# An antibody Fv against Cmr5

The starting design was an antibody Fv seated on a largely helical surface of Cmr5, a CRISPR type III-B/RAMP module-associated protein from the TACK group.

Target: MQNDTETKIKQDILAEIQTLEENYKIIYGFIAGTDYDPSTIGTSMQTFKDSLSRASAYVLALYNLKGRRVNIPWESLFTSLDYALATLSTSATIKQRDAVRAILSMSQEQMGQVLSYFAALKESLKS

Starting design: VH: QVQLVQSGAEVKKPGSSVKVSCKASGGTFTLYEYHWVRQAPGQGLEWIGRIWPYFDETNYNQKFKGRATITADKSTSTAYMELSSLRSEDTAVYYCARPTGKPPEGLYYWGQGTLVTVSS VL: QIQLTQSPSSLSASVGDRVTITCSASSSVNDLYWYQQKPGKAPKAWIYYTSKLVSGVPSRFSGSGSGTDYTLTISSLQPEDFATYYCQQNSSKGLTFGGGTKVEIK

The two are predicted to dock like this:
Amino acid sequence: MQNDTETKIKQDILAEIQTLEENYKIIYGFIAGTDYDPSTIGTSMQTFKDSLSRASAYVLALYNLKGRRVNIPWESLFTSLDYALATLSTSATIKQRDAVRAILSMSQEQMGQVLSYFAALKESLKS
Amino acid sequence: QVQLVQSGAEVKKPGSSVKVSCKASGGTFTLYEYHWVRQAPGQGLEWIGRIWPYFDETNYNQKFKGRATITADKSTSTAYMELSSLRSEDTAVYYCARPTGKPPEGLYYWGQGTLVTVSS
Amino acid sequence: QIQLTQSPSSLSASVGDRVTITCSASSSVNDLYWYQQKPGKAPKAWIYYTSKLVSGVPSRFSGSGSGTDYTLTISSLQPEDFATYYCQQNSSKGLTFGGGTKVEIK
């Protein structure tokens, strides 16, 4: 039935939102200098990126089922995350870690806007 | 432009409570942690706690756990700190503060401070 | 909570002097922050990530350290540097400030 497909897409979106939120906290802790585990930051950046990619695809699929258009405006965030991941993988020096923080800090507000978008979407999916 | 505007000075009796507000503007209110810091006359800075409104998560300095309550009202973009069972040593300037969300990090934006005086 | 012990609590120095302030943590921290405060004003962010200067902070200031032991150094003290300096750490166990170091004119 049509509702089964839509329901599955909504469930998949909700799961990706949780993953985005969990990994944003880890990334924010690294940027803000709260507690962070340097060994997990690369995994958290990759997980956030992959989850955002899947969530974006699910949102497009959902809106296609409804015959509606949606704009997904975070291509520059993927570029920034890729650059941060590549920078992190080349060295573990304090200077390289600071460079990754600078890249992520410039993208922090955009990552937060992603969270705000999906929080609003989550509320709209309950109706 | 980020601004943190706090409520006005208060005079309180021992044993009572005070609730200080911090209205935030500039940026999206829920995306930042809001910290409360106090400073008694001639003394150092003392952290009370923080709230992250997006997650509705709080952390408290253990010294204030049980007396301090930090909340946020998303509809008015306002953070609050309530301190109960006031004593004379709670006389201080109370500040709210938040980070920038970009370099430089740390508590970059500060409210103007709220003087709370506890006297009989 | 991680306790921060600043030393000295106050010092008197002359313009041109080299000044060093220490901050010791009760357990290891990832980063340390420094604030400058002048009387009657809110603190100002001064050094972040242990060694990075906030924009507009003069290059005579430097920060260093790791683990539990951190320093703020002023290489050649200027009249505008007379203030109180606080170290600060931020962790999941909470945020703490050092007791402060008041730098005064000799």

H: and L: mark the binder's heavy and light chains, each numbered sequentially; target residues have no prefix. All structures and effects of sequence changes were predicted by computation, not measured.

In CDR-H2, H:W52, H:Y54 and H:F55 covered E21, Y24, K25, Y28, L115 and A119, while H:E57 paired with K25. CDR-H1 touched Y28 and G112. The light chain followed the stretch from I31 to Y36, and L:D31 formed a salt bridge with R101. This design was the first template.

## 1. Positions H:52 and H:54

The candidate combined W to A at position H:52 with Y to K at position H:54. In simulations, it was predicted to bind far less favorably than the template. Alanine kept only a trace of the tryptophan's packing against Y24, K25 and Y28. The pose shifted, and lysine lay against Y24 and Y28, away from the tyrosine's partners E21, L115 and A119. Either lost ring could have been responsible.

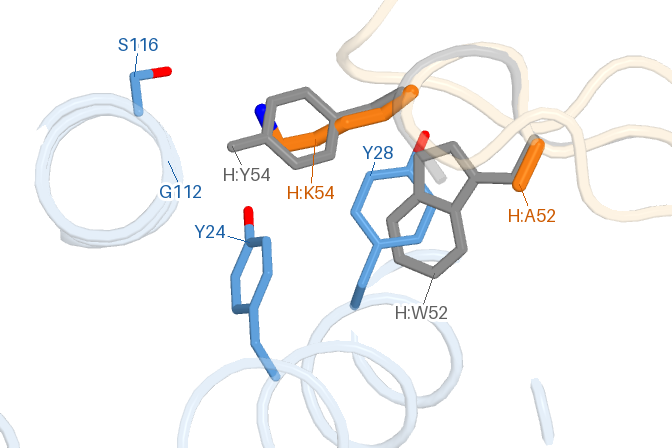
H:W52A and H:Y54K near Y24 and Y28, with the old binder laid onto the new pose, old side chains gray, new ones orange and target residues blue. Only one of the repeated predictions is pictured each time, with dashes for its possible hydrogen bonds; a bond that most other predictions lack is treated as absent in the text.

## 2. Positions H:54 and H:55

With Y to F at position H:54 and F to N at position H:55, predicted binding was severely impaired. Phenylalanine lacked the hydroxyl suited to hydrogen bonding with E21 and the L115 backbone, and asparagine removed a ring that had covered E21 and K25. The complex could not be placed reliably, so the new contacts were unknown.

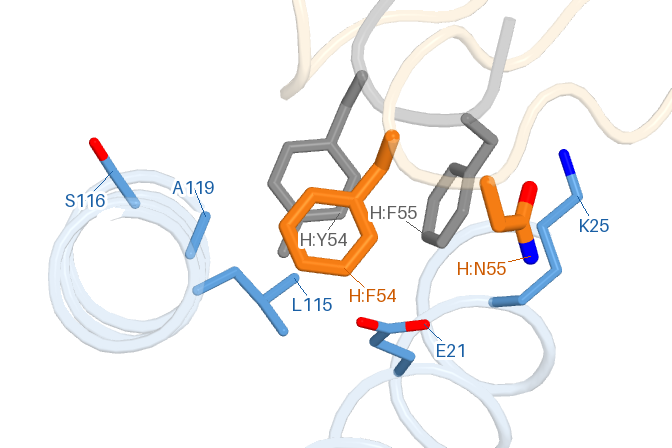
H:Y54F and H:F55N with E21, K25 and L115.

## 3. Positions H:57 and H:105

For E to D at both positions H:57 and H:105, binding was expected to be far weaker than the template's. H:D57 kept the salt bridge with K25. H:D105 grazed I31 and A32, where glutamate had made no lasting contact, and H:K102 gained packing against S105. These contacts did not explain the loss.

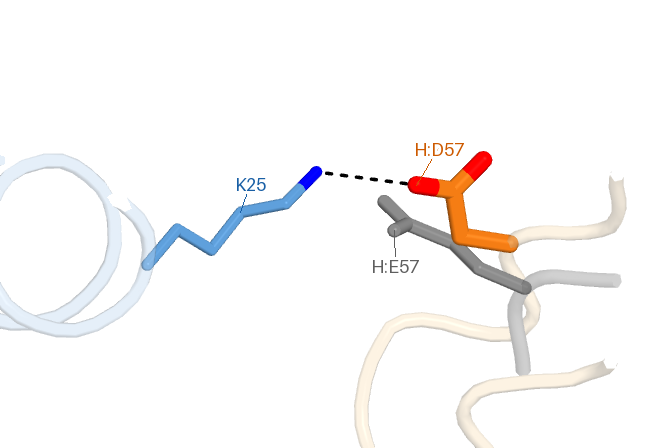
H:E57D with K25.

## 4. Positions H:55 and L:49

Given F to G at position H:55 and Y to F at position L:49, the template was predicted to remain much the better binder. Glycine removed the ring lying on E21 and K25, while phenylalanine removed the hydroxyl that presumably bonded to the I31 backbone. No trustworthy pose emerged, and the two effects could not be separated.

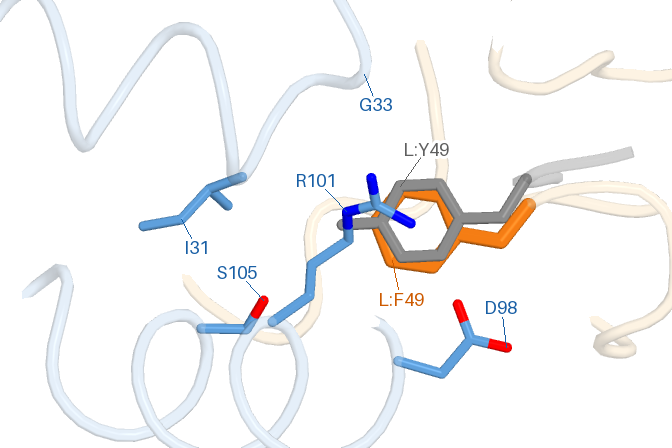
L:Y49F with I31 and R101.

## 5. Positions L:49 and L:92

With Y to P at position L:49 and S to Y at position L:92 in place, the modelled binder greatly underperformed the template. L:Y49 had engaged I31 and R101, and L:S92 had hydrogen bonded to D35. Proline may have distorted its loop, or the new tyrosine crowded D35, but the pose was too uncertain to tell.

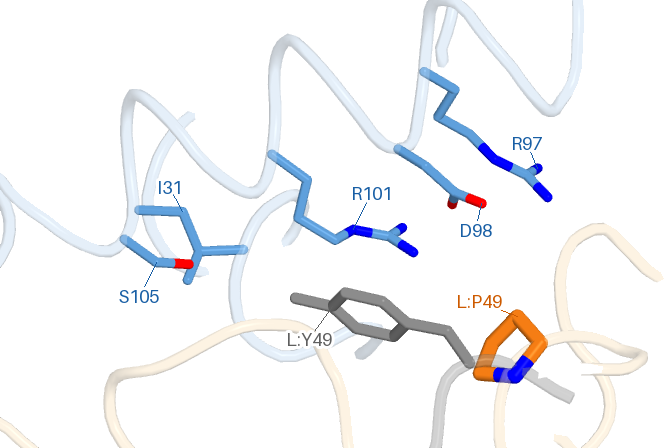
L:Y49P with I31, D98 and R101.

## 6. Positions H:31 and H:58

The replacements were L to T at position H:31 and T to I at position H:58. In simulations, this candidate was predicted to bind more favorably, and it became the template. Leucine had rested on G112; threonine also met Y24 and L115, with its backbone hydrogen bonded to Y24. Nearby, H:T28 gained hydrogen bonds to E109. Since H:I58 made no persistent contact, the smaller H:T31 plausibly let CDR-H1 settle closer, although neither replacement was tested alone.

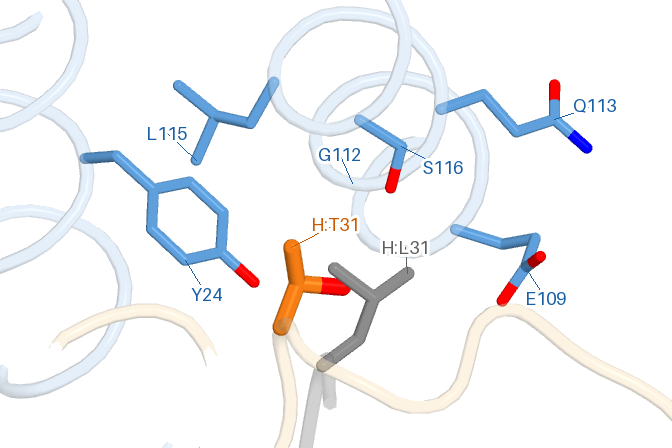
H:L31T with Y24, E109, G112 and L115.

## 7. Positions H:99 and L:31

Under P to V at position H:99 and D to Q at position L:31, computed binding was impaired. Valine, like proline, only brushed Y28. Neutral glutamine gave up the aspartate's salt bridge to R101 and hydrogen bond to Y36, a likely cost. CDR-H3 gained contacts with S105, M106 and E109, but H:T28 lost its hold on E109.

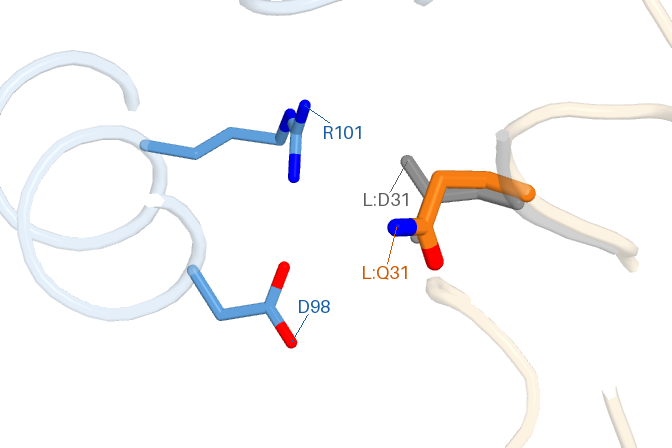
L:D31Q with D98 and R101, the old binder laid onto the new pose.

## 8. Position H:99

For P to F at position H:99, binding was expected to be stronger than the template's, and the replacement was carried forward. Where proline had skimmed Y28, phenylalanine formed a backbone hydrogen bond to it and packed against A32. Removing proline frees a backbone NH and relaxes the chain's geometry, which may have helped; valine had shown no such bond, though it came with another replacement. The H:G101 backbone also bonded to Q108, while L:D31 lost its bond to Y36.

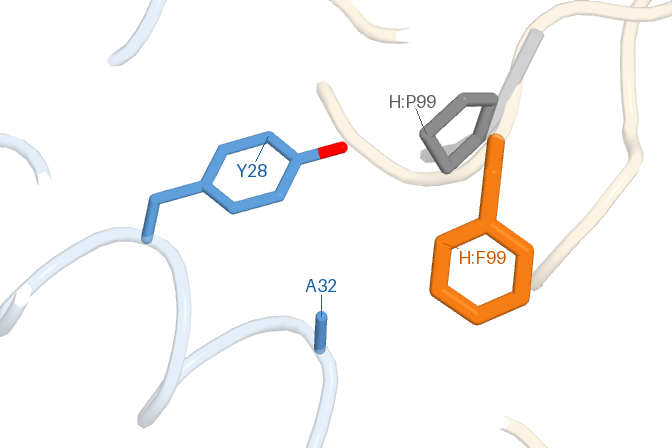
H:P99F with Y28 and A32.

## 9. Position H:54

Given Y to N at position H:54, the template was predicted to stay far ahead as a binder. Asparagine hydrogen bonded to S116 but lost the tyrosine's bonds and packing across E21, L115 and A119, and H:T31 let go of Y24. A short polar side chain apparently could not span this patch.

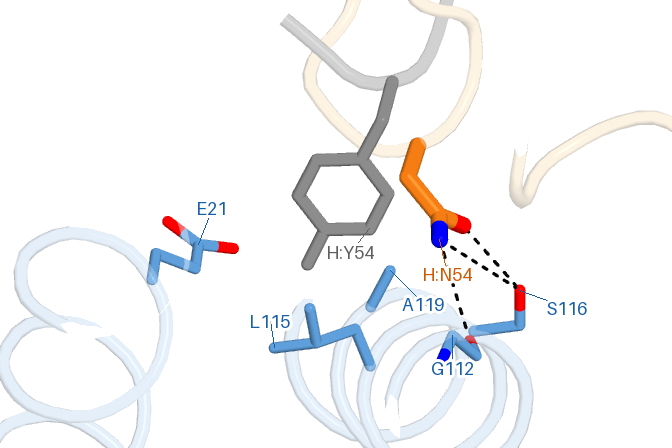
H:Y54N with E21, L115, S116 and A119.

## 10. Position L:92

With S to G at position L:92 in place, the modelled binder roughly matched the template, which was retained. Serine's hydrogen bonds and packing with D35 disappeared, leaving glycine in faint contact with T34. The D35 contacts therefore seemed dispensable, perhaps because water could satisfy that loop residue equally well.

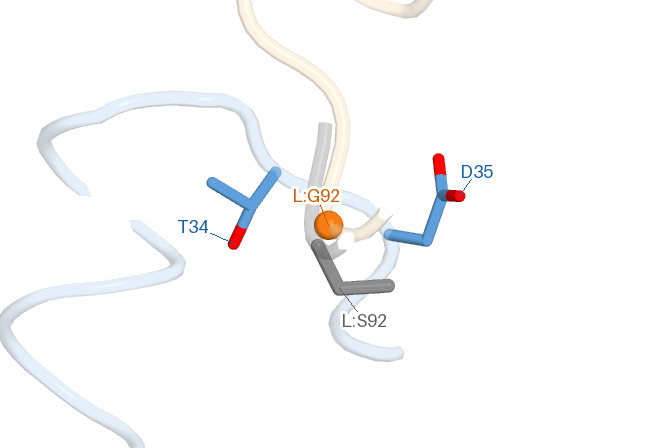
L:S92G with T34 and D35.

## 11. Position H:54

The candidate carried Y to R at position H:54. In simulations, it was predicted to bind less favorably than the template. Arginine lay against L115 and hydrogen bonded to S116 and the backbones of G112 and L115, but missed E21 and A119. Its reach may explain why it cost less than asparagine, yet its positive charge brought no salt bridge with E21.

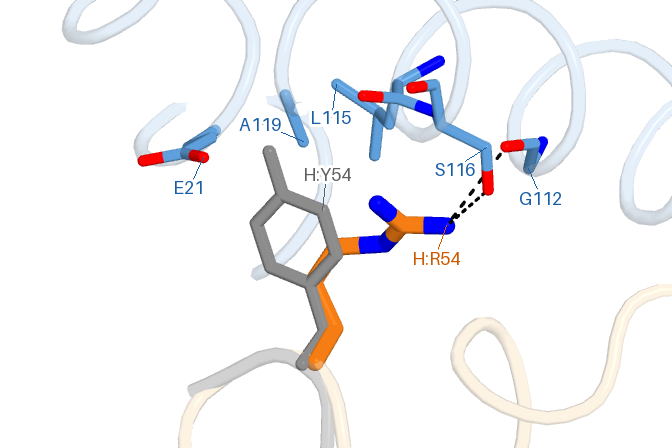
H:Y54R with E21, G112, L115 and S116.

## 12. Positions H:28 and L:33

Under T to K at position H:28 and Y to F at position L:33, predicted binding was impaired. Lysine kept only the packing against Q113, losing threonine's hydrogen bonds to E109 despite its complementary charge. Phenylalanine lost the tyrosine's bond to the A32 backbone. Either missing hydroxyl might have mattered.

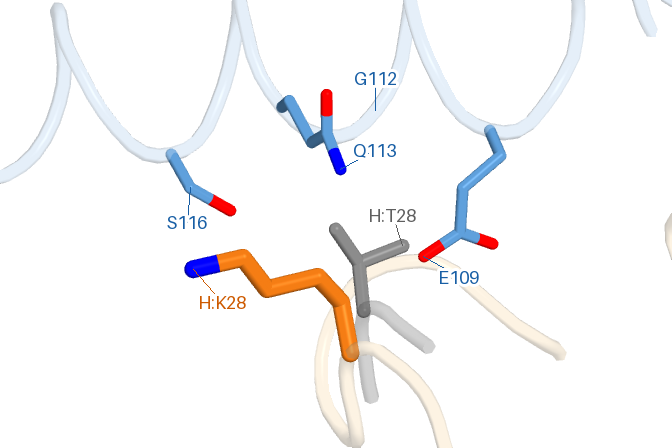
H:T28K with E109, G112 and Q113.

## 13. Positions H:100 and L:31

For T to Y at position H:100 with D to W at position L:31, binding was expected to be weaker than the template's. Tyrosine left the threonine's contact with A32 and scarcely reached Q108, while H:G101 lost backbone bonds to S105 and Q108. Tryptophan traded the R101 salt bridge for packing against G33 and R101. Added bulk seemed a poor substitute for these polar contacts.

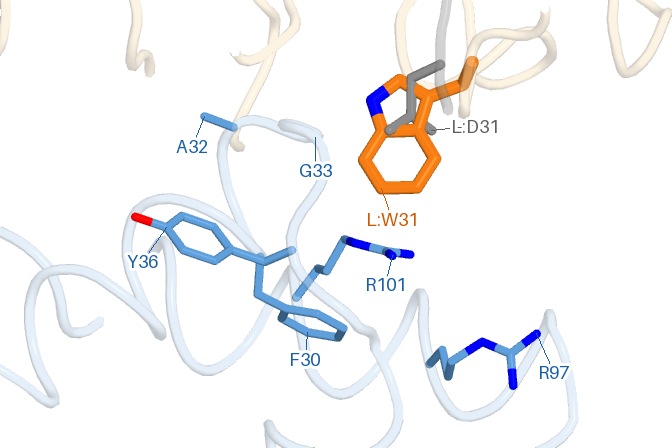
L:D31W with G33, Y36 and R101.

## 14. Positions H:33 and L:95

Given E to I at position H:33 and L to V at position L:95, the template was predicted to be outperformed, and both replacements were adopted. Glutamate had packed against Y28 and hydrogen bonded to it; isoleucine kept the packing and bonded through its backbone. H:T100 gained contacts with I31 and Q108, and L:D31 regained its bond to Y36, though some contacts with S105 and L115 lapsed. A nonpolar side chain may have avoided the cost of burying charge beside Y28. L:V95 had no stable target contact, but could have helped indirectly.

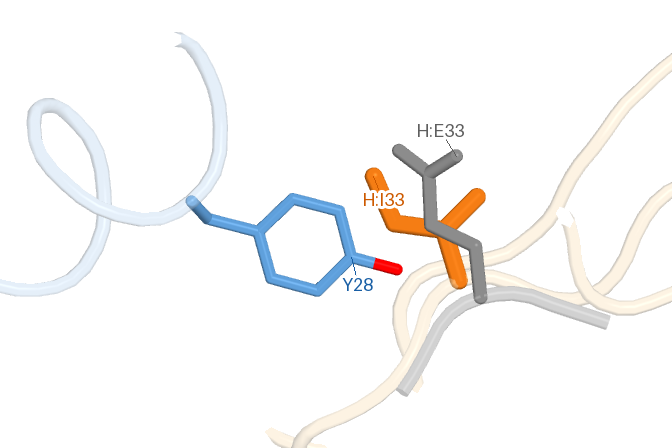
H:E33I with Y28.

## 15. Positions H:32 and L:31

With Y to I at position H:32 and D to L at position L:31 in place, the modelled binder underperformed the template. Isoleucine still met Q108 but lost the tyrosine's hydrogen bond to E109. Leucine rested on G33 and R101 without the salt bridge or the Y36 bond, and H:T100 lost contacts with I31, A32 and Q108. Packing again appeared unable to replace polar pairing.

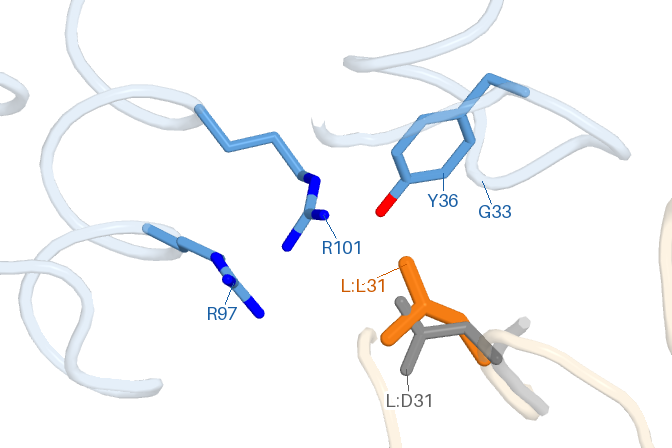
L:D31L with G33, Y36 and R101.

## What the predictions favored

The best design was candidate 14, predicted to bind far better than the start, with a confidently modelled interface. It carried H:T31, H:I33, H:I58, H:F99 and L:V95.

Final design: VH: QVQLVQSGAEVKKPGSSVKVSCKASGGTFTTYIYHWVRQAPGQGLEWIGRIWPYFDEINYNQKFKGRATITADKSTSTAYMELSSLRSEDTAVYYCARFTGKPPEGLYYWGQGTLVTVSS VL: QIQLTQSPSSLSASVGDRVTITCSASSSVNDLYWYQQKPGKAPKAWIYYTSKLVSGVPSRFSGSGSGTDYTLTISSLQPEDFATYYCQQNSSKGVTFGGGTKVEIK

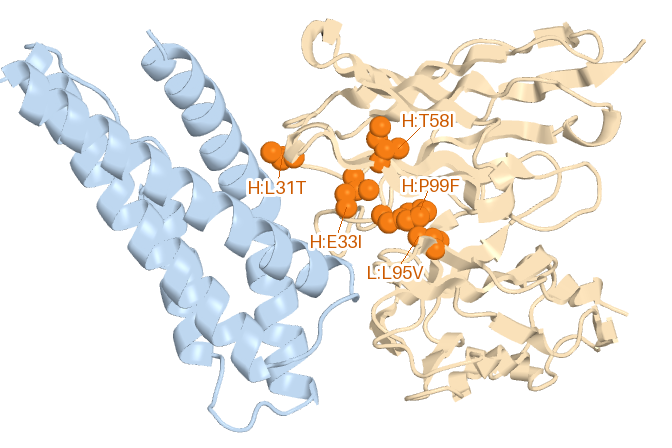
The final complex, with the target pale blue, the binder pale orange and side chains that differ from the start as orange spheres.

The predictions favored aromatic side chains at H:52, H:54 and H:55 over the helical patch from E21 to Y28. The evidence was clearest for H:Y54, which joined ring packing to hydrogen bonding and beat both asparagine and arginine. Near Y28 and A32, phenylalanine was preferred to proline at H:99.

Paired replacements gave more tentative support to a small residue at H:31, a nonpolar one at H:33, hydroxyls at H:28 and H:32 facing E109, and tyrosines at L:33 and L:49 facing the target backbone. Every candidate that removed the L:D31 salt bridge to R101 fared worse, although each carried another replacement. L:92 tolerated glycine. The changes to avoid, on these predictions, were stripping the CDR-H2 rings and exchanging the polar partners of R101 and E109 for packing alone.